Q: A leucine on one of the target's helices faces the binder, with charged residues close by. What is this protein, and what lies against it? The sequences are these.

Target: MENLQLTEHFKSSEFWCKCGCGEEGPNGNHIMQDLVLKLEIVRTAIGKSMRINSGIRCLKHNRSIGSSDTSSHVKCIAADIGCRQMSDRHLLMLHLPKLFDRIGIHKDFIHVDIDTDKRKGIFVYSAGSHSGNV

Starting binder: SVRHLIRLARRMPNVSPKIAVGLADAMVEASGSDPEAQAEVLELIKQAIRRQKALARRDRKQRRAARAAVRALKRLLRQLRRQMRRN

Backbone model:
């Protein structure tokens, strides 16, 4: 797979499935451009790098971590942004809601997606959920 | 910086309604009290309004969002014009 410079601060490899399978999702292992543009705007606004803990998940990997087949990560329209410190979380949450209608809060990451098939809002991951680095 | 945001806006003229508003908002904030940056951002917001109006005409699925974006962009334009008058 070719590692493309999608925007000034994000390469396609940052969004590839973490299992290393090389298998394509519904969009041919390509993260949706609108998602990356929104992340670039936030990245520029906060002036700090953003680690992508998870982007695309192939269906096999997604099932192995116990996530639903309808996951926005399987659809290539979601990203989990690494976030463990309360100051980083505060900074991200000042900006992310301006661009994303769907945000998930986890102790180790913030999930964002552009999935129009799902209800808008901010949700909180349960205490037993996996880390976002999957 | 405002220069990076301006460059992004110029390279990507046909963005979704929410991206258009988010980018304009960031540019207005980043322009501060710099008259040259403010003037460039003003013209970019005018262009964004025209593009979102066109999107509302051509795309039924995005029409409501595009119309909302036009309203938000007009508010940002008024805000920026007020800031420019105070400089």
């Amino acid at each position: 797979m070719e590692n493309l410079q999608l925007t000034e601060h994000f390469k396609s490899s940052e969004f590839w499935c973490k299992c290393g399978c090389g298998e394509e999702g519904p969009n041919g292992n390509h993260i949706m451009q609108d998602l990356v543009l929104k992340l670039e705007i936030v990245r520029t606004a906060i002036g700090k790098s953003m680690r992508i803990n998870s982007g695309i998940r192939c269906l096999k990997h997604n099932r192995s971590i116990g996530s639903s087949d309808t996951s926005s990560h399987v659809k290539c329209i979601a990203a989990d942004i690494g976030c463990r410190q309360m100051s980083d979380r505060h900074l991200l949450m000042l900006h992310l809601p301006k661009l994303f209608d769907r945000i998930g809060i986890h102790k180790d990451f913030i999930h964002v997606d552009i999935d129009t098939d799902k209800r808008k809002g901010i949700f909180v991951y349960s205490a037993g959920s996996h880390s976002g680095n999957v | 910086s405002v220069r990076h945001l301006i460059r992004l806006a110029r390279r990507m003229p046909n963005v979704s309604p929410k991206i258009a508003v988010g980018l304009a908002d960031a540019m207005v904030e980043a322009s501060g009290s710099d008259p040259e940056a403010q003037a460039e951002v003003l013209e970019l917001i005018k262009q964004a309004i025209r593009r979102q109006k066109a999107l509302a005409r051509r795309d039924r699925k995005q029409r409501r969002a595009a119309r909302a974006a036009v309203r938000a962009l007009k508010r940002l334009l008024r805000q920026l014009r007020r800031q420019m008058r105070r400089n």

A: The target is a Peptidase M15A C-terminal domain-containing protein from a prokaryotic dsDNA virus, and the leucine is its Leu37. An 87-residue minibinder meets the site with its first two helices and the loop between them. All the structures and binding outcomes here are computed predictions, not measurements. Each step makes a change to the template, meaning the best design so far.

Q: Might the binder be expected to bind more poorly with leucine in place of Lys18?

A: Yes, far poorer binding is expected. Lys18, on the second helix, lies against the target's Leu99, Phe100 and Asp101 and forms a salt bridge with that aspartate. With leucine, no reliable binding arrangement emerges, plausibly because a hydrocarbon side chain cannot supply the charge pairing.

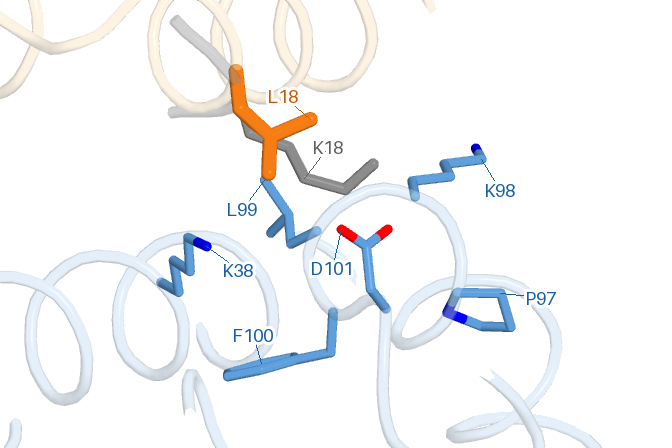
Leucine in place of Lys18 near the target's Leu99, Phe100 and Asp101, with the old side chain gray, the new one orange and target residues blue. Throughout, dashed lines are the polar contacts of just the one model drawn; the discussion ignores those that don't recur across predictions.

Q: Is binding worse or better with glutamate in place of Asp25?

A: Worse, by prediction. Asp25, also on the second helix, forms a salt bridge with the target's Lys98. Glutamate keeps the charge, yet the binder's placement becomes uncertain. Its extra length may suit this spot less well.

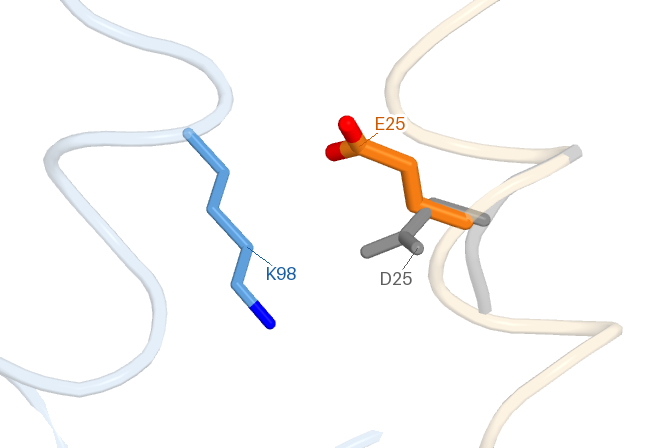
Glutamate in place of Asp25, with the target's Lys98.

Q: If we introduce phenylalanine in place of Leu5, should we expect the binder to improve?

A: No, expect a decline. Leu5, on the first helix, rests against the target's Thr44. The variant has no dependable pose to inspect, but a rigid aromatic ring may fit there less easily than leucine.

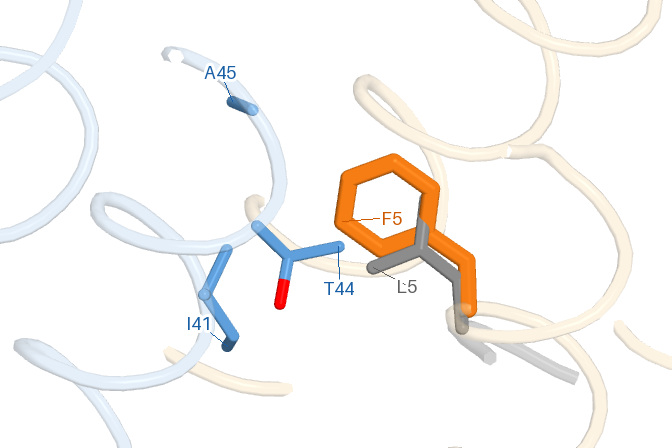
Phenylalanine in place of Leu5, with the target's Ile41, Thr44 and Ala45.

Q: Should a variant with phenylalanine in place of Gly22 bind worse than the template?

A: Yes, it is predicted to be far worse. Gly22, on the second helix, only grazes the target's Ile41 and Leu99, and with phenylalanine the binder finds no convincing position. The helix probably passes too close to the target to admit a ring, however hydrophobic the neighbors.

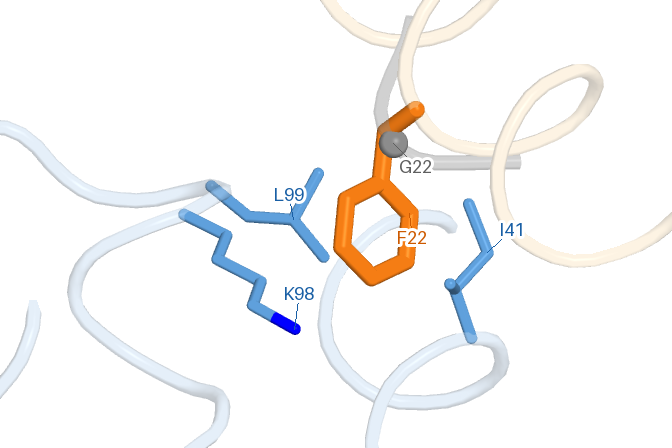
Phenylalanine in place of Gly22, with the target's Ile41, Lys98 and Leu99.

Q: Is alanine in place of Leu8 harmful or helpful?

A: Very harmful, the prediction suggests. Leu8, on the first helix, only brushes the target's Leu37, Glu40 and Ile41, yet shortening it leaves the docking uncertain. Its bulk may fill space or support the binder's fold more than those light contacts imply.

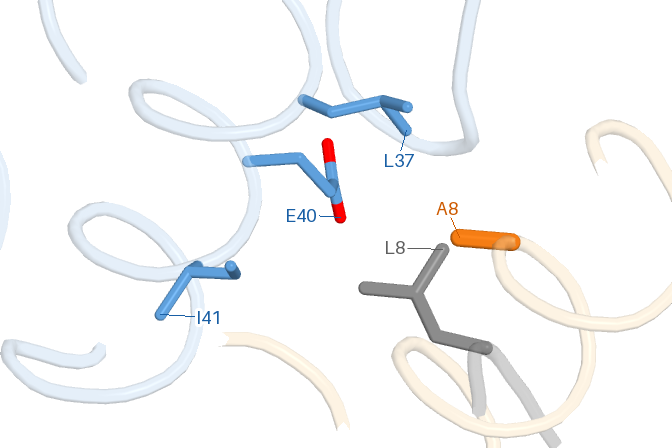
Alanine in place of Leu8, with the target's Leu37, Glu40 and Ile41.

Q: Might glycine in place of Leu5 be expected to weaken binding?

A: Yes, much weaker binding is expected. Glycine removes the side chain that meets the target's Thr44, and no trustworthy pose remains. Its flexibility may also loosen the first helix.

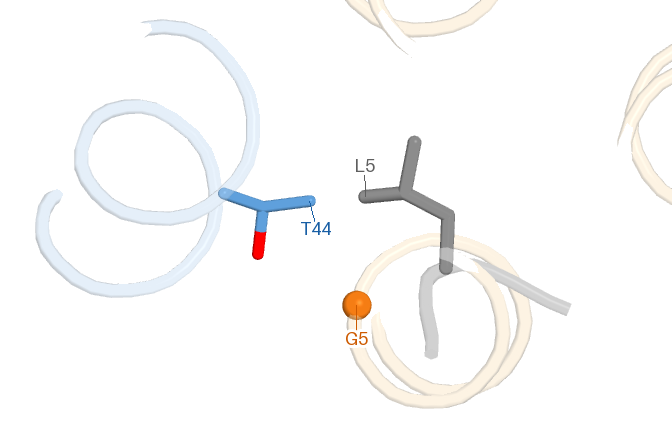
Glycine in place of Leu5, with the target's Thr44.

Q: Is binding worse or better with valine in place of Ile19?

A: Far better, by prediction, and this becomes the template. On the second helix, Ile19 presses against the target's Asp34, Leu37 and Lys38. Valine keeps Leu37 and Lys38 but withdraws from Asp34, which gains a hydrogen bond from the binder's Ser16. Meanwhile the binder's Lys18 stops packing against the target's Asp101, and the binder's Asp25 loses its salt bridge to Lys98. Moving hydrocarbon away from the charged Asp34 may outweigh those losses.

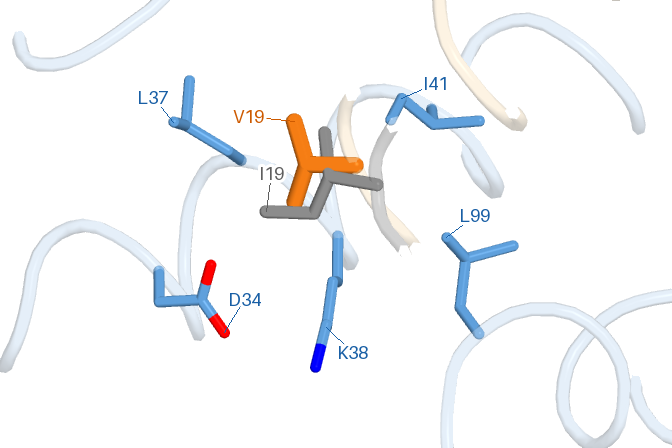
Valine in place of Ile19, with the target's Asp34, Leu37 and Lys38.

Q: If we put leucine in place of Arg11, should we expect an improvement?

A: No, expect a decline. Arg11, on the first helix, lightly touches the target's Leu6, while leucine makes no lasting contact. Arginine's reach and hydrogen-bonding groups may be useful here, though so faint a contact explains little.

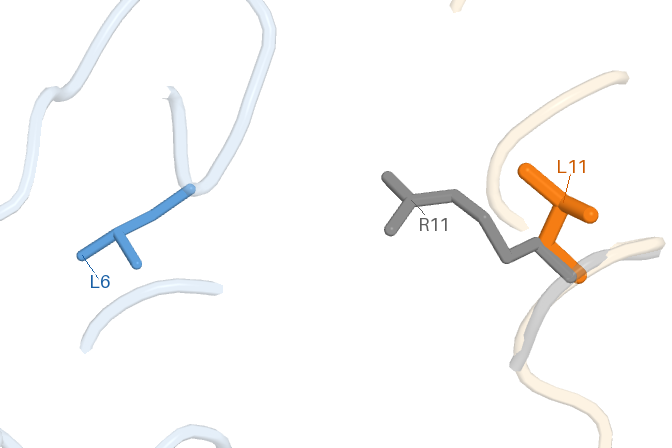
Leucine in place of Arg11, with the target's Leu6.

Q: In deciding what to keep, should we expect isoleucine in place of Val28 to bind worse than the template?

A: No, it is predicted to bind better, and the change is carried forward. Neither side chain at this second-helix position has a steady contact with the target, so the contacts do not explain the gain.

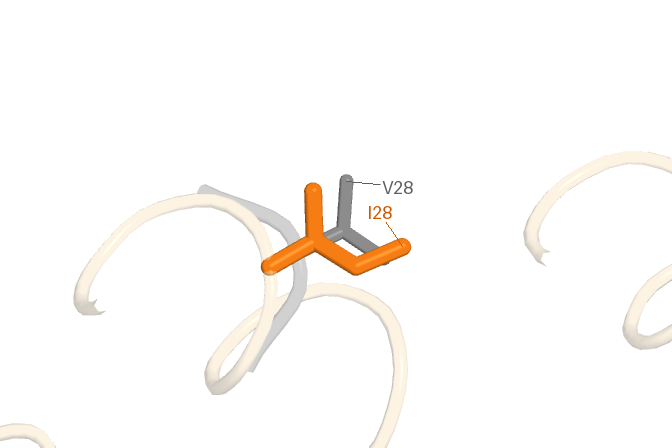
Isoleucine in place of Val28, with no target residue near enough to draw.

Q: Is alanine in place of Leu5 harmful or helpful?

A: Very harmful, according to the prediction. In this template Leu5 only skims the target's Thr44, yet the alanine variant cannot be placed reliably. Alanine favors helices, so flexibility alone seems an unlikely account of this position. With glycine and phenylalanine also faring poorly, leucine's size and shape probably matter.

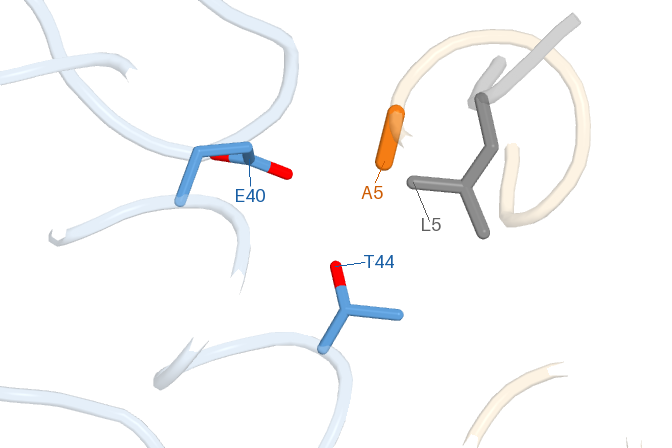
Alanine in place of Leu5, with the target's Glu40 and Thr44.

Q: Might tyrosine in place of Leu8 be expected to give poorer binding?

A: Yes, far poorer binding is expected. Leu8 now sits against the target's Leu37. Tyrosine keeps that contact, adds the target's Thr7 and Glu40, and hydrogen bonds to the backbone of its Glu8. More contacts need not mean a better fit. Taken with alanine, this suggests a space suited to a medium-sized aliphatic side chain.

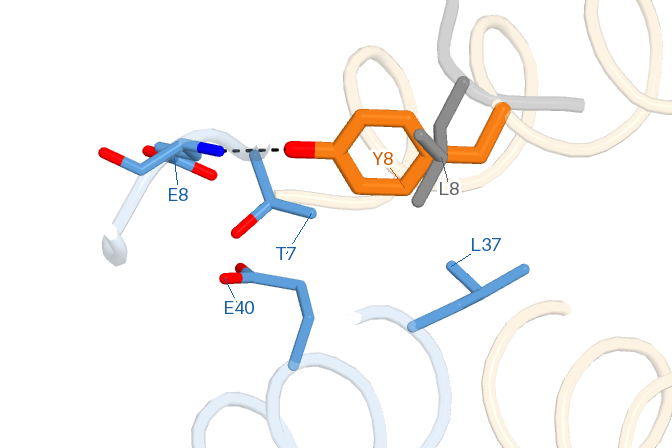
Tyrosine in place of Leu8, with the target's Thr7, Glu8, Leu37 and Glu40.

Q: Is binding worse or better with tyrosine in place of Met12?

A: Better, by prediction, so tyrosine joins the template. Met12, in the loop, lies against the target's Gln33 and Leu37. Tyrosine preserves that packing and adds a hydrogen bond to the backbone of the target's Leu6. Elsewhere, the binder's His4 gains packing and a hydrogen bond with the target's Thr44, and the binder's Arg7 gains a salt bridge with Glu8. A ring tipped with a hydroxyl may suit this boundary between hydrophobic surface and available backbone, helping to seat the first helix.

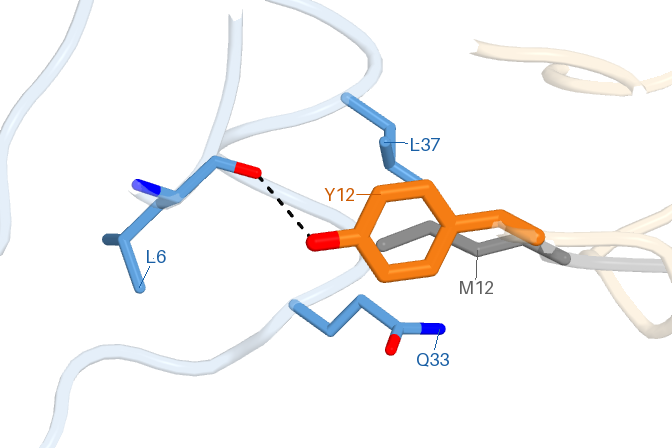
Tyrosine in place of Met12, with the target's Leu6, Gln33 and Leu37.

Q: If we now put isoleucine back in place of Val19, should the binder improve?

A: No, expect a steep decline. Isoleucine keeps valine's contacts with the target's Leu37 and Lys38 and again reaches Asp34. The binder's His4 gains a hydrogen bond to the target's Glu8, but the binder's Arg11 loses one to the backbone of Gln5. Both comparisons favor valine, which supports the idea that the extra carbon crowds Asp34.

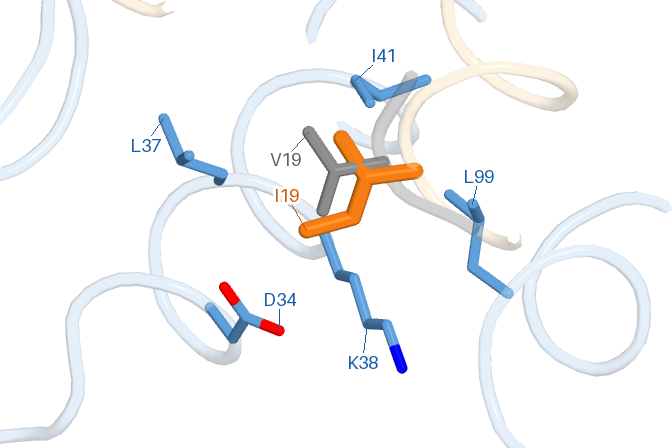
Isoleucine in place of Val19, with the target's Asp34, Leu37 and Lys38.

Q: Should a variant with serine in place of His4 bind worse than the template?

A: No, predicted binding is about the same, and the template keeps histidine. His4, on the first helix, packs against the target's Glu8, His9 and Thr44 and hydrogen bonds to Glu40 and Thr44. Serine instead hydrogen bonds to Glu8, while the binder's Val15 gains contact with the target's Leu37. These may compensate, or histidine's contacts may contribute less than they seem to.

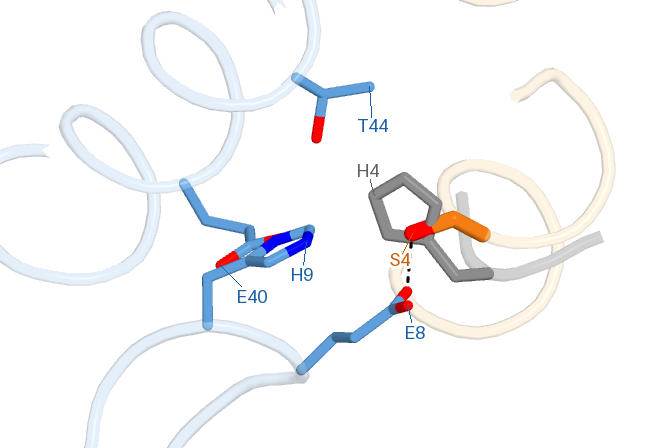
Serine in place of His4, with the target's Glu8, His9, Glu40 and Thr44.

Q: Is arginine in place of Val19 harmful or helpful?

A: Very harmful, the prediction indicates. Valine nestles against the target's Leu37 and Lys38, whereas the arginine variant has no well-defined placement. A long, positive side chain is probably too large where even isoleucine is disfavored, and Lys38 may repel it.

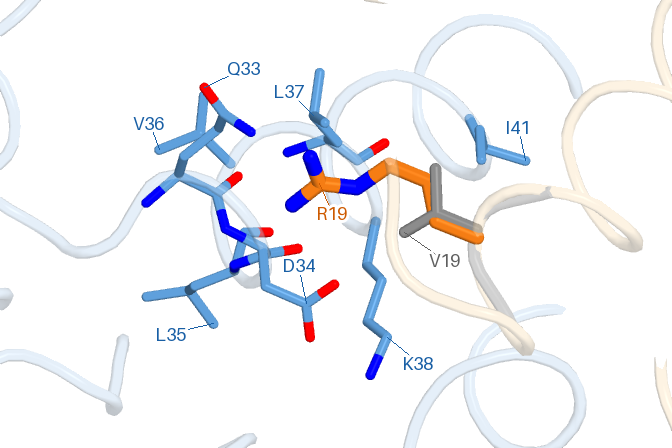
Arginine in place of Val19, laid onto the template's pose, with target residues including Asp34, Leu37, Lys38 and Ile41.

Q: Might isoleucine in place of Leu80 be expected to weaken binding?

A: No, predicted binding is similar, and the template stays as it is. This position is on the fourth helix, where neither side chain keeps contact with the target, so exchanging similar hydrophobic residues plausibly matters little.

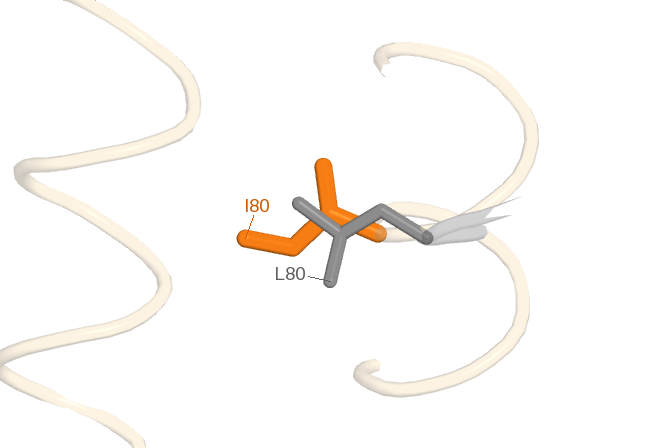
Isoleucine in place of Leu80, with no target residue near enough to draw.

Q: Which design comes out best overall?

A: The one carrying Tyr12, Val19 and Ile28. It is predicted to bind far better than the starting design, and its interface is modelled with confidence.

Final binder: SVRHLIRLARRYPNVSPKVAVGLADAMIEASGSDPEAQAEVLELIKQAIRRQKALARRDRKQRRAARAAVRALKRLLRQLRRQMRRN

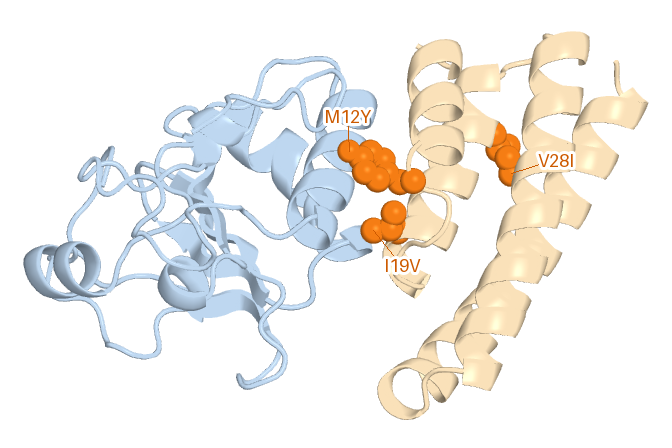
The whole final complex, with the target pale blue, the binder pale orange and the side chains that differ from the start as orange spheres.

Q: What does this target want from a binder?

A: The predictions favor closely sized side chains around the target's Leu37. These are leucine at binder position 8, a small branched valine at 19, and a tyrosine at 12 that both packs and hydrogen bonds to the target's backbone. They also favor the binder's Leu5 against the target's Thr44, and a positive Lys18 paired with the target's Asp101.

Polar contacts surround that center. The binder's Arg7 pairs with the target's Glu8, its Arg11 reaches the backbone of Gln5 and Leu6, and its Ser16 hydrogen bonds to Asp34, though no step changes Arg7 or Ser16. Binder position 4 accepts histidine or serine, aspartate is favored over glutamate at 25 in the starting design, and isoleucine is favored over valine at 28 for no evident interface reason.

The predictions argue against shrinking the binder's Leu5 or Leu8, putting aromatic rings at 5, 8 or 22, going larger than valine at 19, and trading Arg11 or Lys18 for leucine.